# Designing a minibinder for a cupin domain protein

The target is an (S)-ureidoglycine aminohydrolase cupin domain-containing protein, or possibly one domain of it. Its site comprises a strand available for backbone pairing, hydrophobic and acidic side chains nearby, and adjoining loops. None of these binders has been made or assayed, so all structures and binding effects are predictions.

Target sequence: MIWDGTDVNPAAPTKVTVVNHNDNPQEWSEYHFTEPAEGPQVAGELFFIREGGSTGTHLSGMWRSGKGIAGSDTDPDGTLRTPYTGVLGHETILLLEGEVEVRETESGRVTNYRAGDLIGLNSGQHITWTSKGSFTKKLWVITTDRLPE

Starting binder, 72 residues: MRVEVRSFRNNLGERVYVFRVREPGEDGERKRRIVFIVNEELPEEEVREAIKAFSRRVRRAILRKLREARRR

This is the structural model for those sequences.
């Protein structure tokens, strides 16, 4: 159950992963999940840099969405609107490309972000994430407060 | 075809399953890679709906691994 913190991809041999998000294509995976109220979501593509660590409490990777991105359920201009509850843990984000609107469901607060911005999402908080326009890319890190079982 | 599952308990106290799917392409089609995330409380019927666009082989593998994981 607990993943080895040195294994970025559990299905592959352990290697140090070198990524340049501008130059080197990565093997992106379609990102699928289910929201309790809104049902199934297909929300762009991701890949992991870390997938749980030795305790299962630390994930990180890259995410992207936009026009022509496989598995992305965007409107025609590439805009992706995704309800999201952060069930994996608290998330820290560096927005690398594009513009994003975050609407917090409970408060109704809307914040707009652009490339270079840092975003913190609380585990369990329901939001609507809108990737505006044709392309959005982020680095993300997720941690949970719970110890592994 | 390759389907792996890992799980952990999130900050809300829910067990979350992370499926990694790797499906080879046929006749020049690209490989398909999927990350599918589901919590332990989602009924199997809703899981079936969420994965209905996946291939039959992948759907069967996901459901089998989920049932095995939930029996514990």
């Amino acid at each position: 159950m607990i993943w080895d913190g040195t294994d970025v991809n559990p299905a592959a041999p352990t290697k140090v992963t070198v990524v340049n998000h501008n130059d080197n294509p990565q093997e992106w995976s379609e990102y699928h999940f289910t929201e309790p109220a809104e049902g199934p979501q297909v929300a762009g593509e991701l890949f992991f840099i870390r997938e749980g660590g030795s305790t299962g409490t630390h994930l990180s990777g890259m995410w992207r969405s936009g026009k022509g991105i496989a598995g992305s359920d965007t409107d025609p201009d590439g805009t992706l609107r995704t309800p999201y509850t952060g069930v994996l843990g608290h998330e820290t984000i560096l927005l690398l490309e594009g513009e994003v609107e975050v609407r917090e469901t409970e408060s109704g607060r809307v914040t707009n972000y652009r490339a270079g911005d840092l975003i913190g999402l609380n585990s369990g908080q329901h939001i609507t994430w809108t990737s505006k326009g044709s392309f959005t890319k982020k680095l993300w890190v997720i941690t949970t407060d719970r110890l592994p079982e | 075809m390759r389907v792996e599952v890992r799980s952990f308990r999130n900050n809300l106290g829910e067990r979350v399953y992370v499926f990694r799917v790797r499906e080879p392409g046929e006749d020049g089609e690209r490989k398909r890679r999927i990350v599918f995330i589901v919590n332990e409380e989602l009924p199997e019927e809703e899981v079936r709906e969420a994965i209905k666009a996946f291939s039959r082989r992948v759907r069967r593998a996901i459901l089998r691994k989920l049932r095995e994981a939930r029996r514990r």

Replacements are always in the binder. Each mutant is built from, and compared with, the best design so far, called the working design.

## The first strand

Q: Binder R2, in the first strand, has no lasting contact with the target. What does R2E do?

A: Predicted affinity holds steady. Glutamate finds no partner either, which probably explains why reversing the charge matters little.

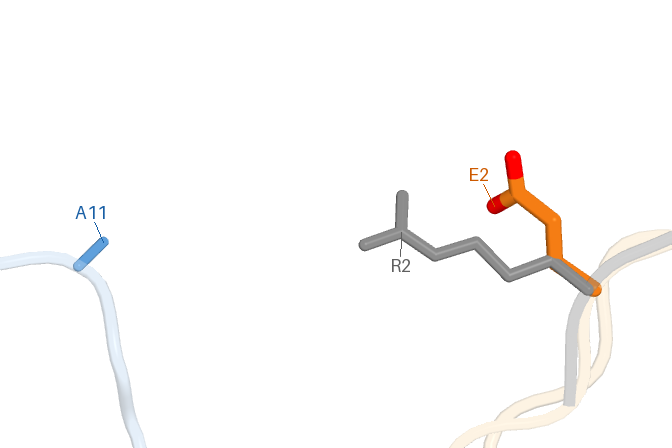
R2E near target A11, with the old side chain gray, the new one orange and target residues blue. Throughout, dashed lines are the polar contacts of just the one model drawn; some don't hold up in repeat predictions, and the text doesn't count them.

Q: Further along, binder R6 rests against target W3. How does R6K fare?

A: It ranks about level. Lysine keeps the positive charge and trades W3 for a hydrogen bond to the backbone of target E51.

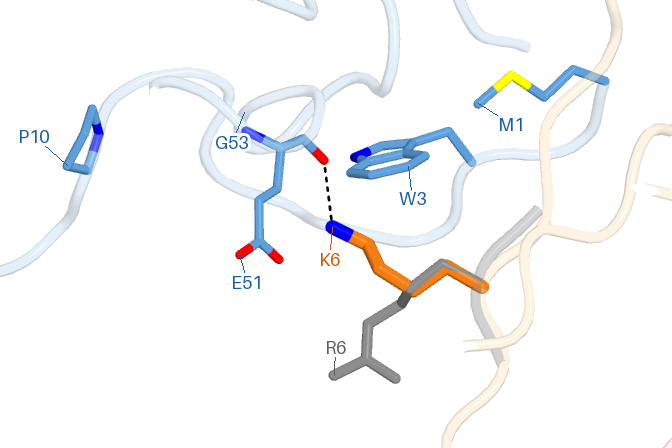
R6K with target W3, P10 and E51.

Q: What if R6I replaces that same W3 partner with an uncharged side chain?

A: Computed binding is again essentially unchanged. Isoleucine only grazes target E51, suggesting that neither the charge nor the W3 contact is essential.

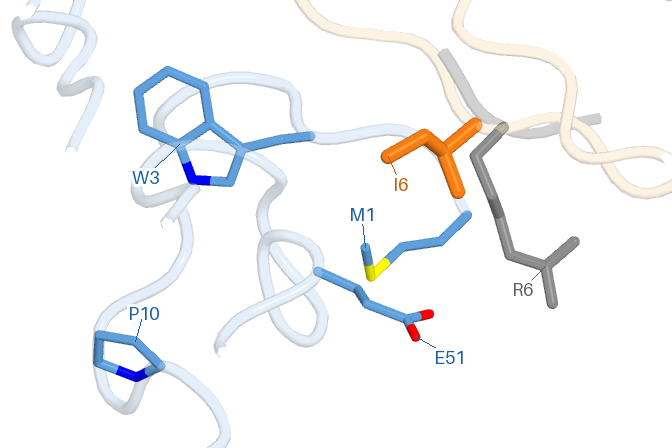
R6I with target W3, P10 and E51.

## The pairing strand and its surroundings

Q: Binder R6 meets target W3, third-strand I34 lies over target E30 and H32, and loop residue L42 touches target T34. What follows from R6I+I34P+L42V?

A: A large predicted loss. V42 keeps its contact, but I6 and P34 only brush the target. The binder repositions, and its R32 salt bridge and R33 backbone pairing with target E30 disappear. Proline suits strands poorly and is the likeliest cause, though it is not tested alone.

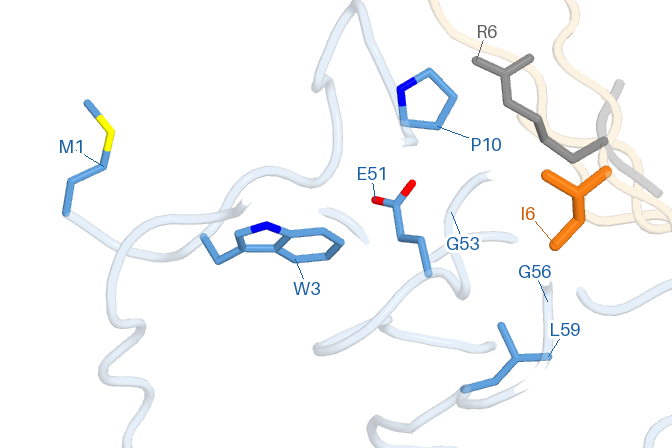
R6I, from the triple mutant, with target W3, E51 and L59.

Q: What does I34F do at the binder position covering target E30 and H32?

A: Predicted affinity decreases. Phenylalanine touches the same residues, so the contacts offer no explanation; isoleucine's branched shape may simply fit the strand better.

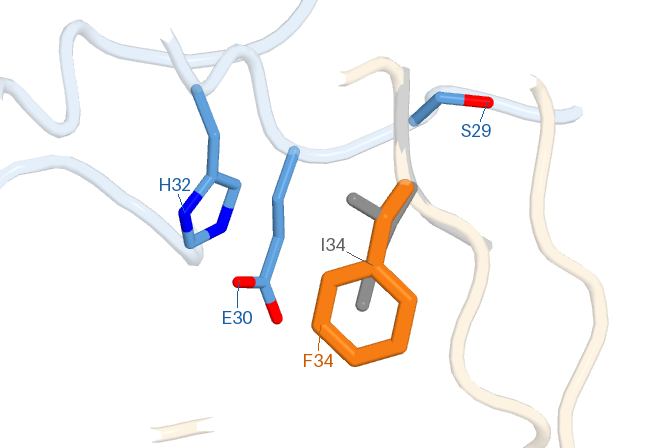
I34F with target S29, E30 and H32.

Q: Binder E49, in the helix, skims target P40. How does E49W compare?

A: Its rank hardly moves. Tryptophan settles against P40, but extra contact at this edge seems to be worth little.

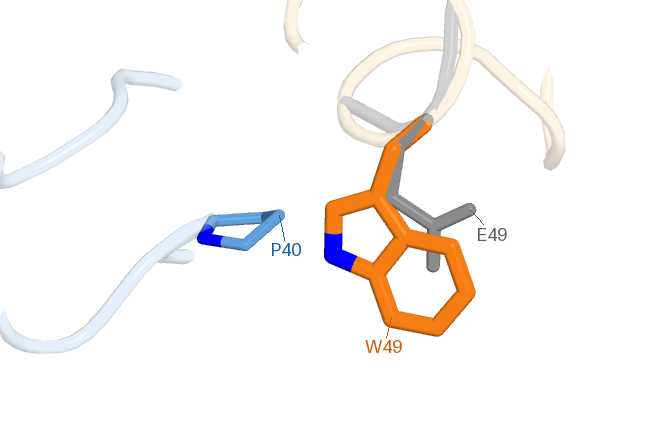
E49W with target P40.

Q: Third-strand binder F36 leans on target H32. What happens with F36V?

A: Computed binding goes down sharply. Valine pairs with the H32 backbone and touches target F33, but the side-chain contact with H32 is gone, as is binder I34's with target E30. Valine is probably too short to cover the histidine.

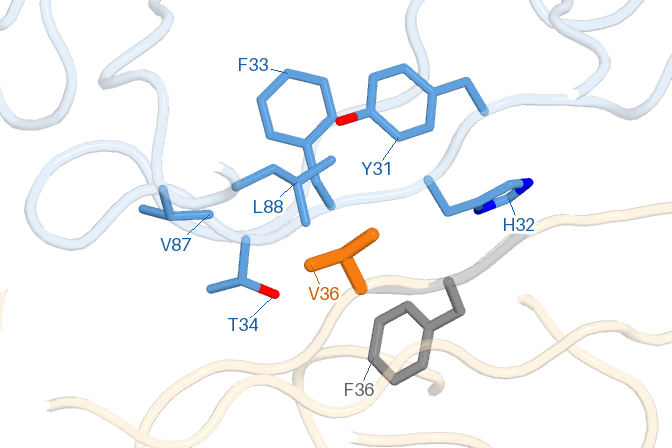
F36V with target H32, F33 and T34.

Q: Binder I34 covers target E30 and H32, V35 pairs with their backbones while touching target L46 and F48, and E49 skims target P40. What about I34V+V35L+E49R?

A: This mutant ranks far worse. V34 and L35 retain those contacts, L35 adds target S29, and R49 has no partner. Binder N11 loses a hydrogen bond to target D145, and binder R20 no longer nestles against target E51. The strand may need a precise fit, but no single replacement can be blamed.

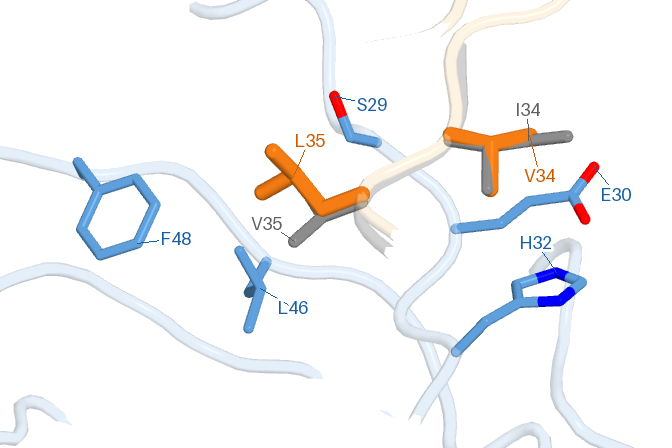
I34V and V35L with target E30, H32, L46 and F48.

Q: First-strand binder N10 hydrogen-bonds to target V87 and R146, R32 forms a salt bridge with target E30, and I37 touches target Y31 and L88 while pairing with H32. What does N10F+R32F+I37L do?

A: It is expected to reduce affinity greatly. F10 meets target L88 but makes neither hydrogen bond, F32 has no partner, and L37 keeps its pairing but swaps Y31 and L88 for target F33. The binder moves, plausibly because polar anchors are missing.

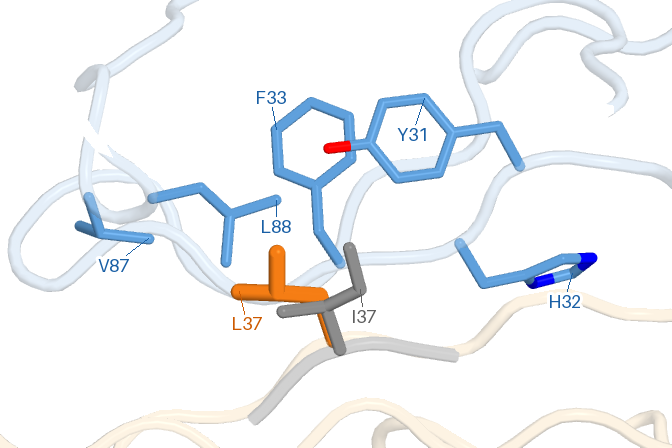
I37L, from the triple mutant, with target Y31, F33 and L88.

Q: How does I37L fare alone, in that position beside target Y31, H32 and L88?

A: Predicted affinity is about the same. Leucine preserves those contacts and adds target F33. The preceding loss therefore probably involves N10F, R32F or both.

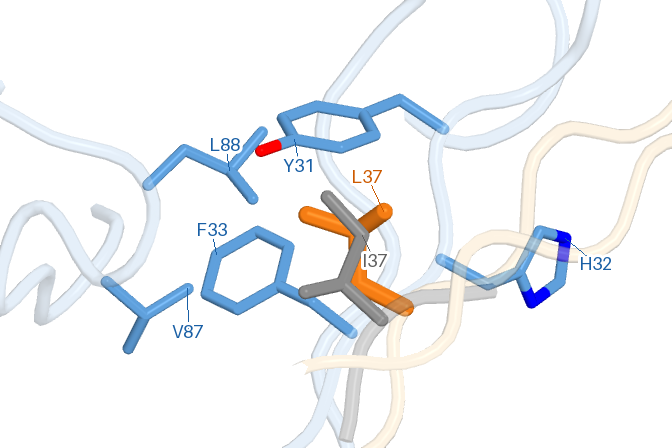
I37L with target Y31, H32, F33 and L88.

## The first strand and the loop contacts

Q: First-strand binder F8 sits against target L88. What does F8Y bring?

A: A predicted gain, and this mutant becomes the working design. Tyrosine keeps L88 and also reaches target G56 and L59, although binder N11 loses its hydrogen bond to target D145. The hydroxyl shows no hydrogen bond, so fuller packing is the likelier explanation.

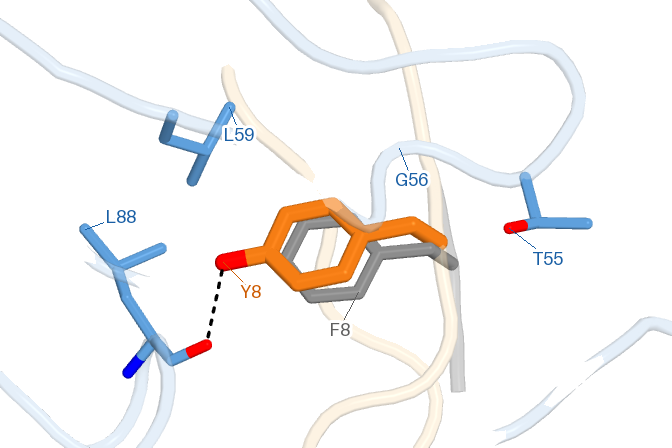
F8Y with target G56, L59 and L88.

Q: First-strand binder E4 has no partner, loop residue N11 hydrogen-bonds to target H90 and T144, and L42 touches target T34. What comes of E4T+N11D+L42I?

A: Computed binding stays level. T4 remains unengaged and I42 adds target P36. D11 gives up H90 but hydrogen-bonds to target S123, T144 and the backbones of D145 and R146. Repulsion from the acidic D145 may offset the new bonds.

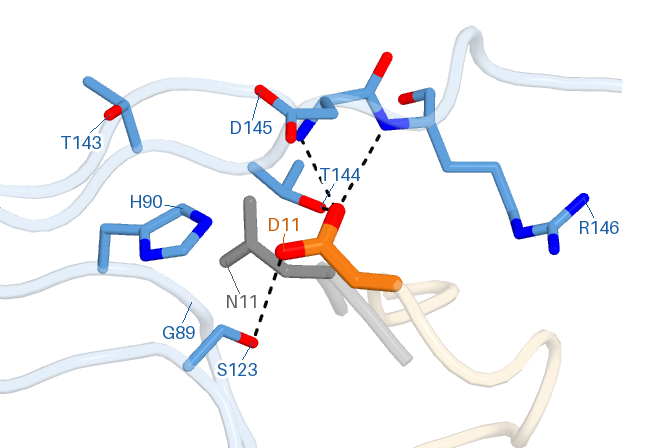
N11D with target H90, S123, T144 and D145.

## The pairing strand and its flanks

Q: Binder F36 leans on target H32, while first-strand S7 and third-strand N39 lack stable partners. How does S7V+F36L+N39Q rank?

A: It ranks better, and all three replacements join F8Y in the working design. V7 grazes target V8, L36 keeps H32, and Q39 reaches target V87. Binder I37 gains target F33, and binder N11 regains its bond to target D145. Leucine appears long enough to replace the ring, but the credit cannot be divided.

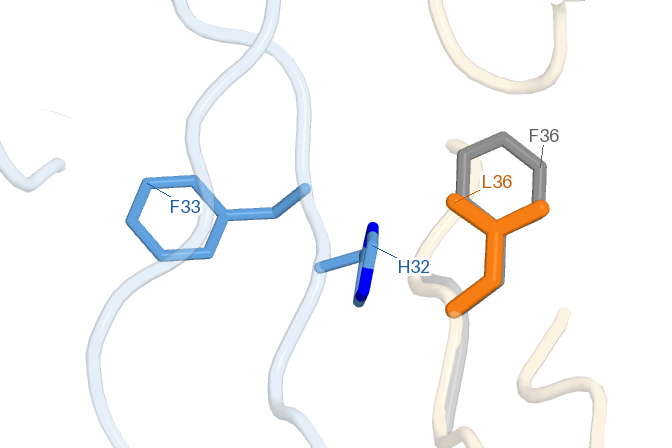
F36L with target H32 and F33.

Q: Binder Q39 now touches target V87. What does Q39Y change?

A: Predicted affinity scarcely changes. Tyrosine meets target P36 instead, suggesting that this position does not depend on V87.

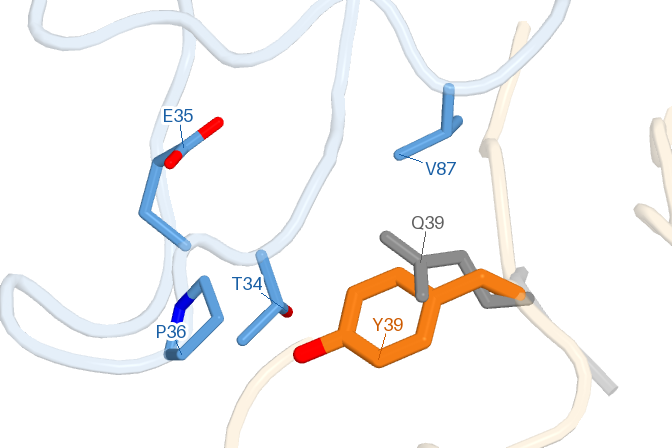
Q39Y with target T34, P36 and V87.

Q: Binder R32 and R33 form salt bridges with target E30 and E27 respectively, and helix residue A50 touches target P40. What is the effect of R32K+R33D+A50I?

A: Predicted affinity decreases steeply. Both bridges vanish, and D33 sits near the like-charged E27, although it hydrogen-bonds to target S29 and binder K31 picks up E27. I50 keeps P40, but binder F54 leaves target H32. Poorer charge matching is a likely cause, and the bulkier I50 may contribute.

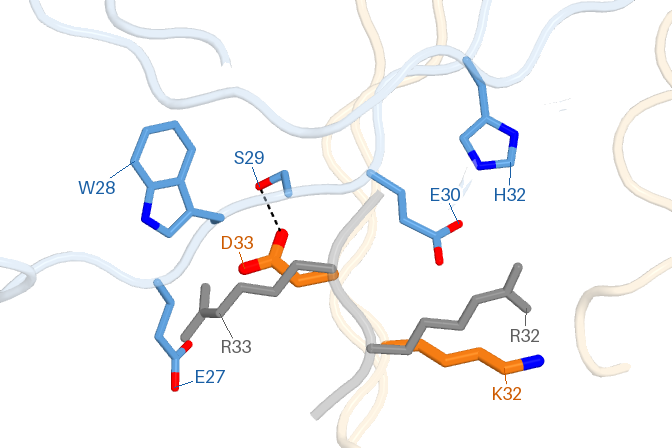
R32K and R33D with target E27, S29 and E30.

Q: Binder L36 lies against target H32. What does L36A do?

A: The result is a large predicted loss. Alanine hardly reaches the histidine. Like the valine result, this suggests that position 36 needs length.

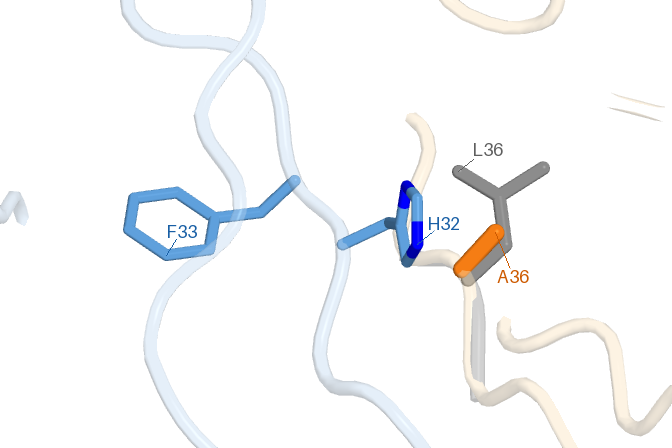
L36A with target H32 and F33.

Q: Binder L42, in the loop after the third strand, touches target T34. How does L42D fare?

A: It ranks about even and is not kept. Aspartate hydrogen-bonds to T34 and the binder resettles. Binder N11 loses bonds to target H90 and D145, while binder V7 pairs with the backbone of target L147, so the changes may cancel.

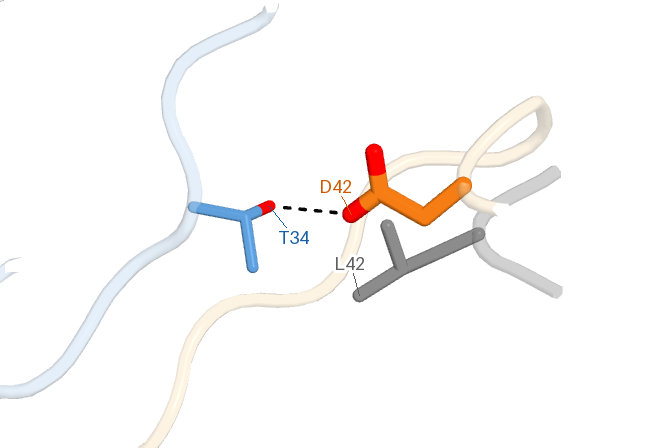
L42D with target T34.

## What the target wants

The best design overall is S7V+F8Y+F36L+N39Q. It ranks far better than the start, and its interface is predicted with confidence.

Final sequence: MRVEVRVYRNNLGERVYVFRVREPGEDGERKRRIVLIVQEELPEEEVREAIKAFSRRVRRAILRKLREARRR

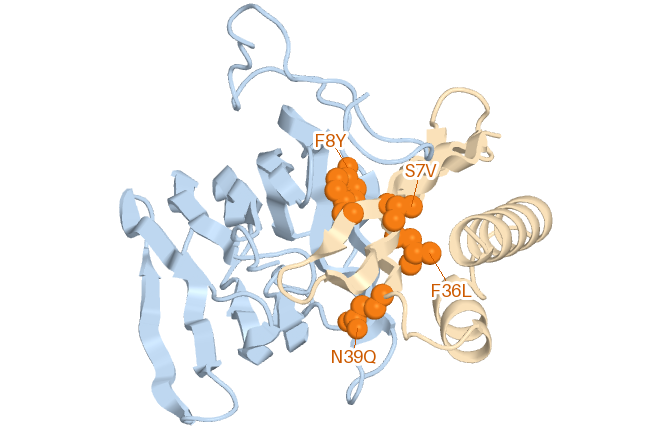
The final complex, with the target pale blue, the binder pale orange and the side chains that differ from the start as orange spheres.

The predictions favor a binder strand whose residues 33, 35 and 37 pair with the backbone of target E30 and H32. Along it, they favor isoleucine at 34, a long hydrophobic side chain such as leucine or phenylalanine at 36 to cover target H32, and isoleucine or leucine at 37 against target Y31. Binder V35, facing target L46 and F48, is safest retained, though it is never varied alone.

Tyrosine is favored over phenylalanine at binder position 8, where it finally lies against target E51, T57, L59 and L88. Polar residues at binder 10 and 11 supply hydrogen bonds to the target's loops. Binder arginines 20, 22, 32 and 33 complement target E51, E27 and E30, although their individual contributions are not isolated. Binder positions 2, 6, 39, 42 and 49 each tolerate some change.

The predictions argue against short side chains at binder 36 and phenylalanine at 34. With less certainty, since the evidence comes from combined replacements, they also argue against proline in the pairing strand, giving up the salt bridge to target E30, and placing an acid beside target E27.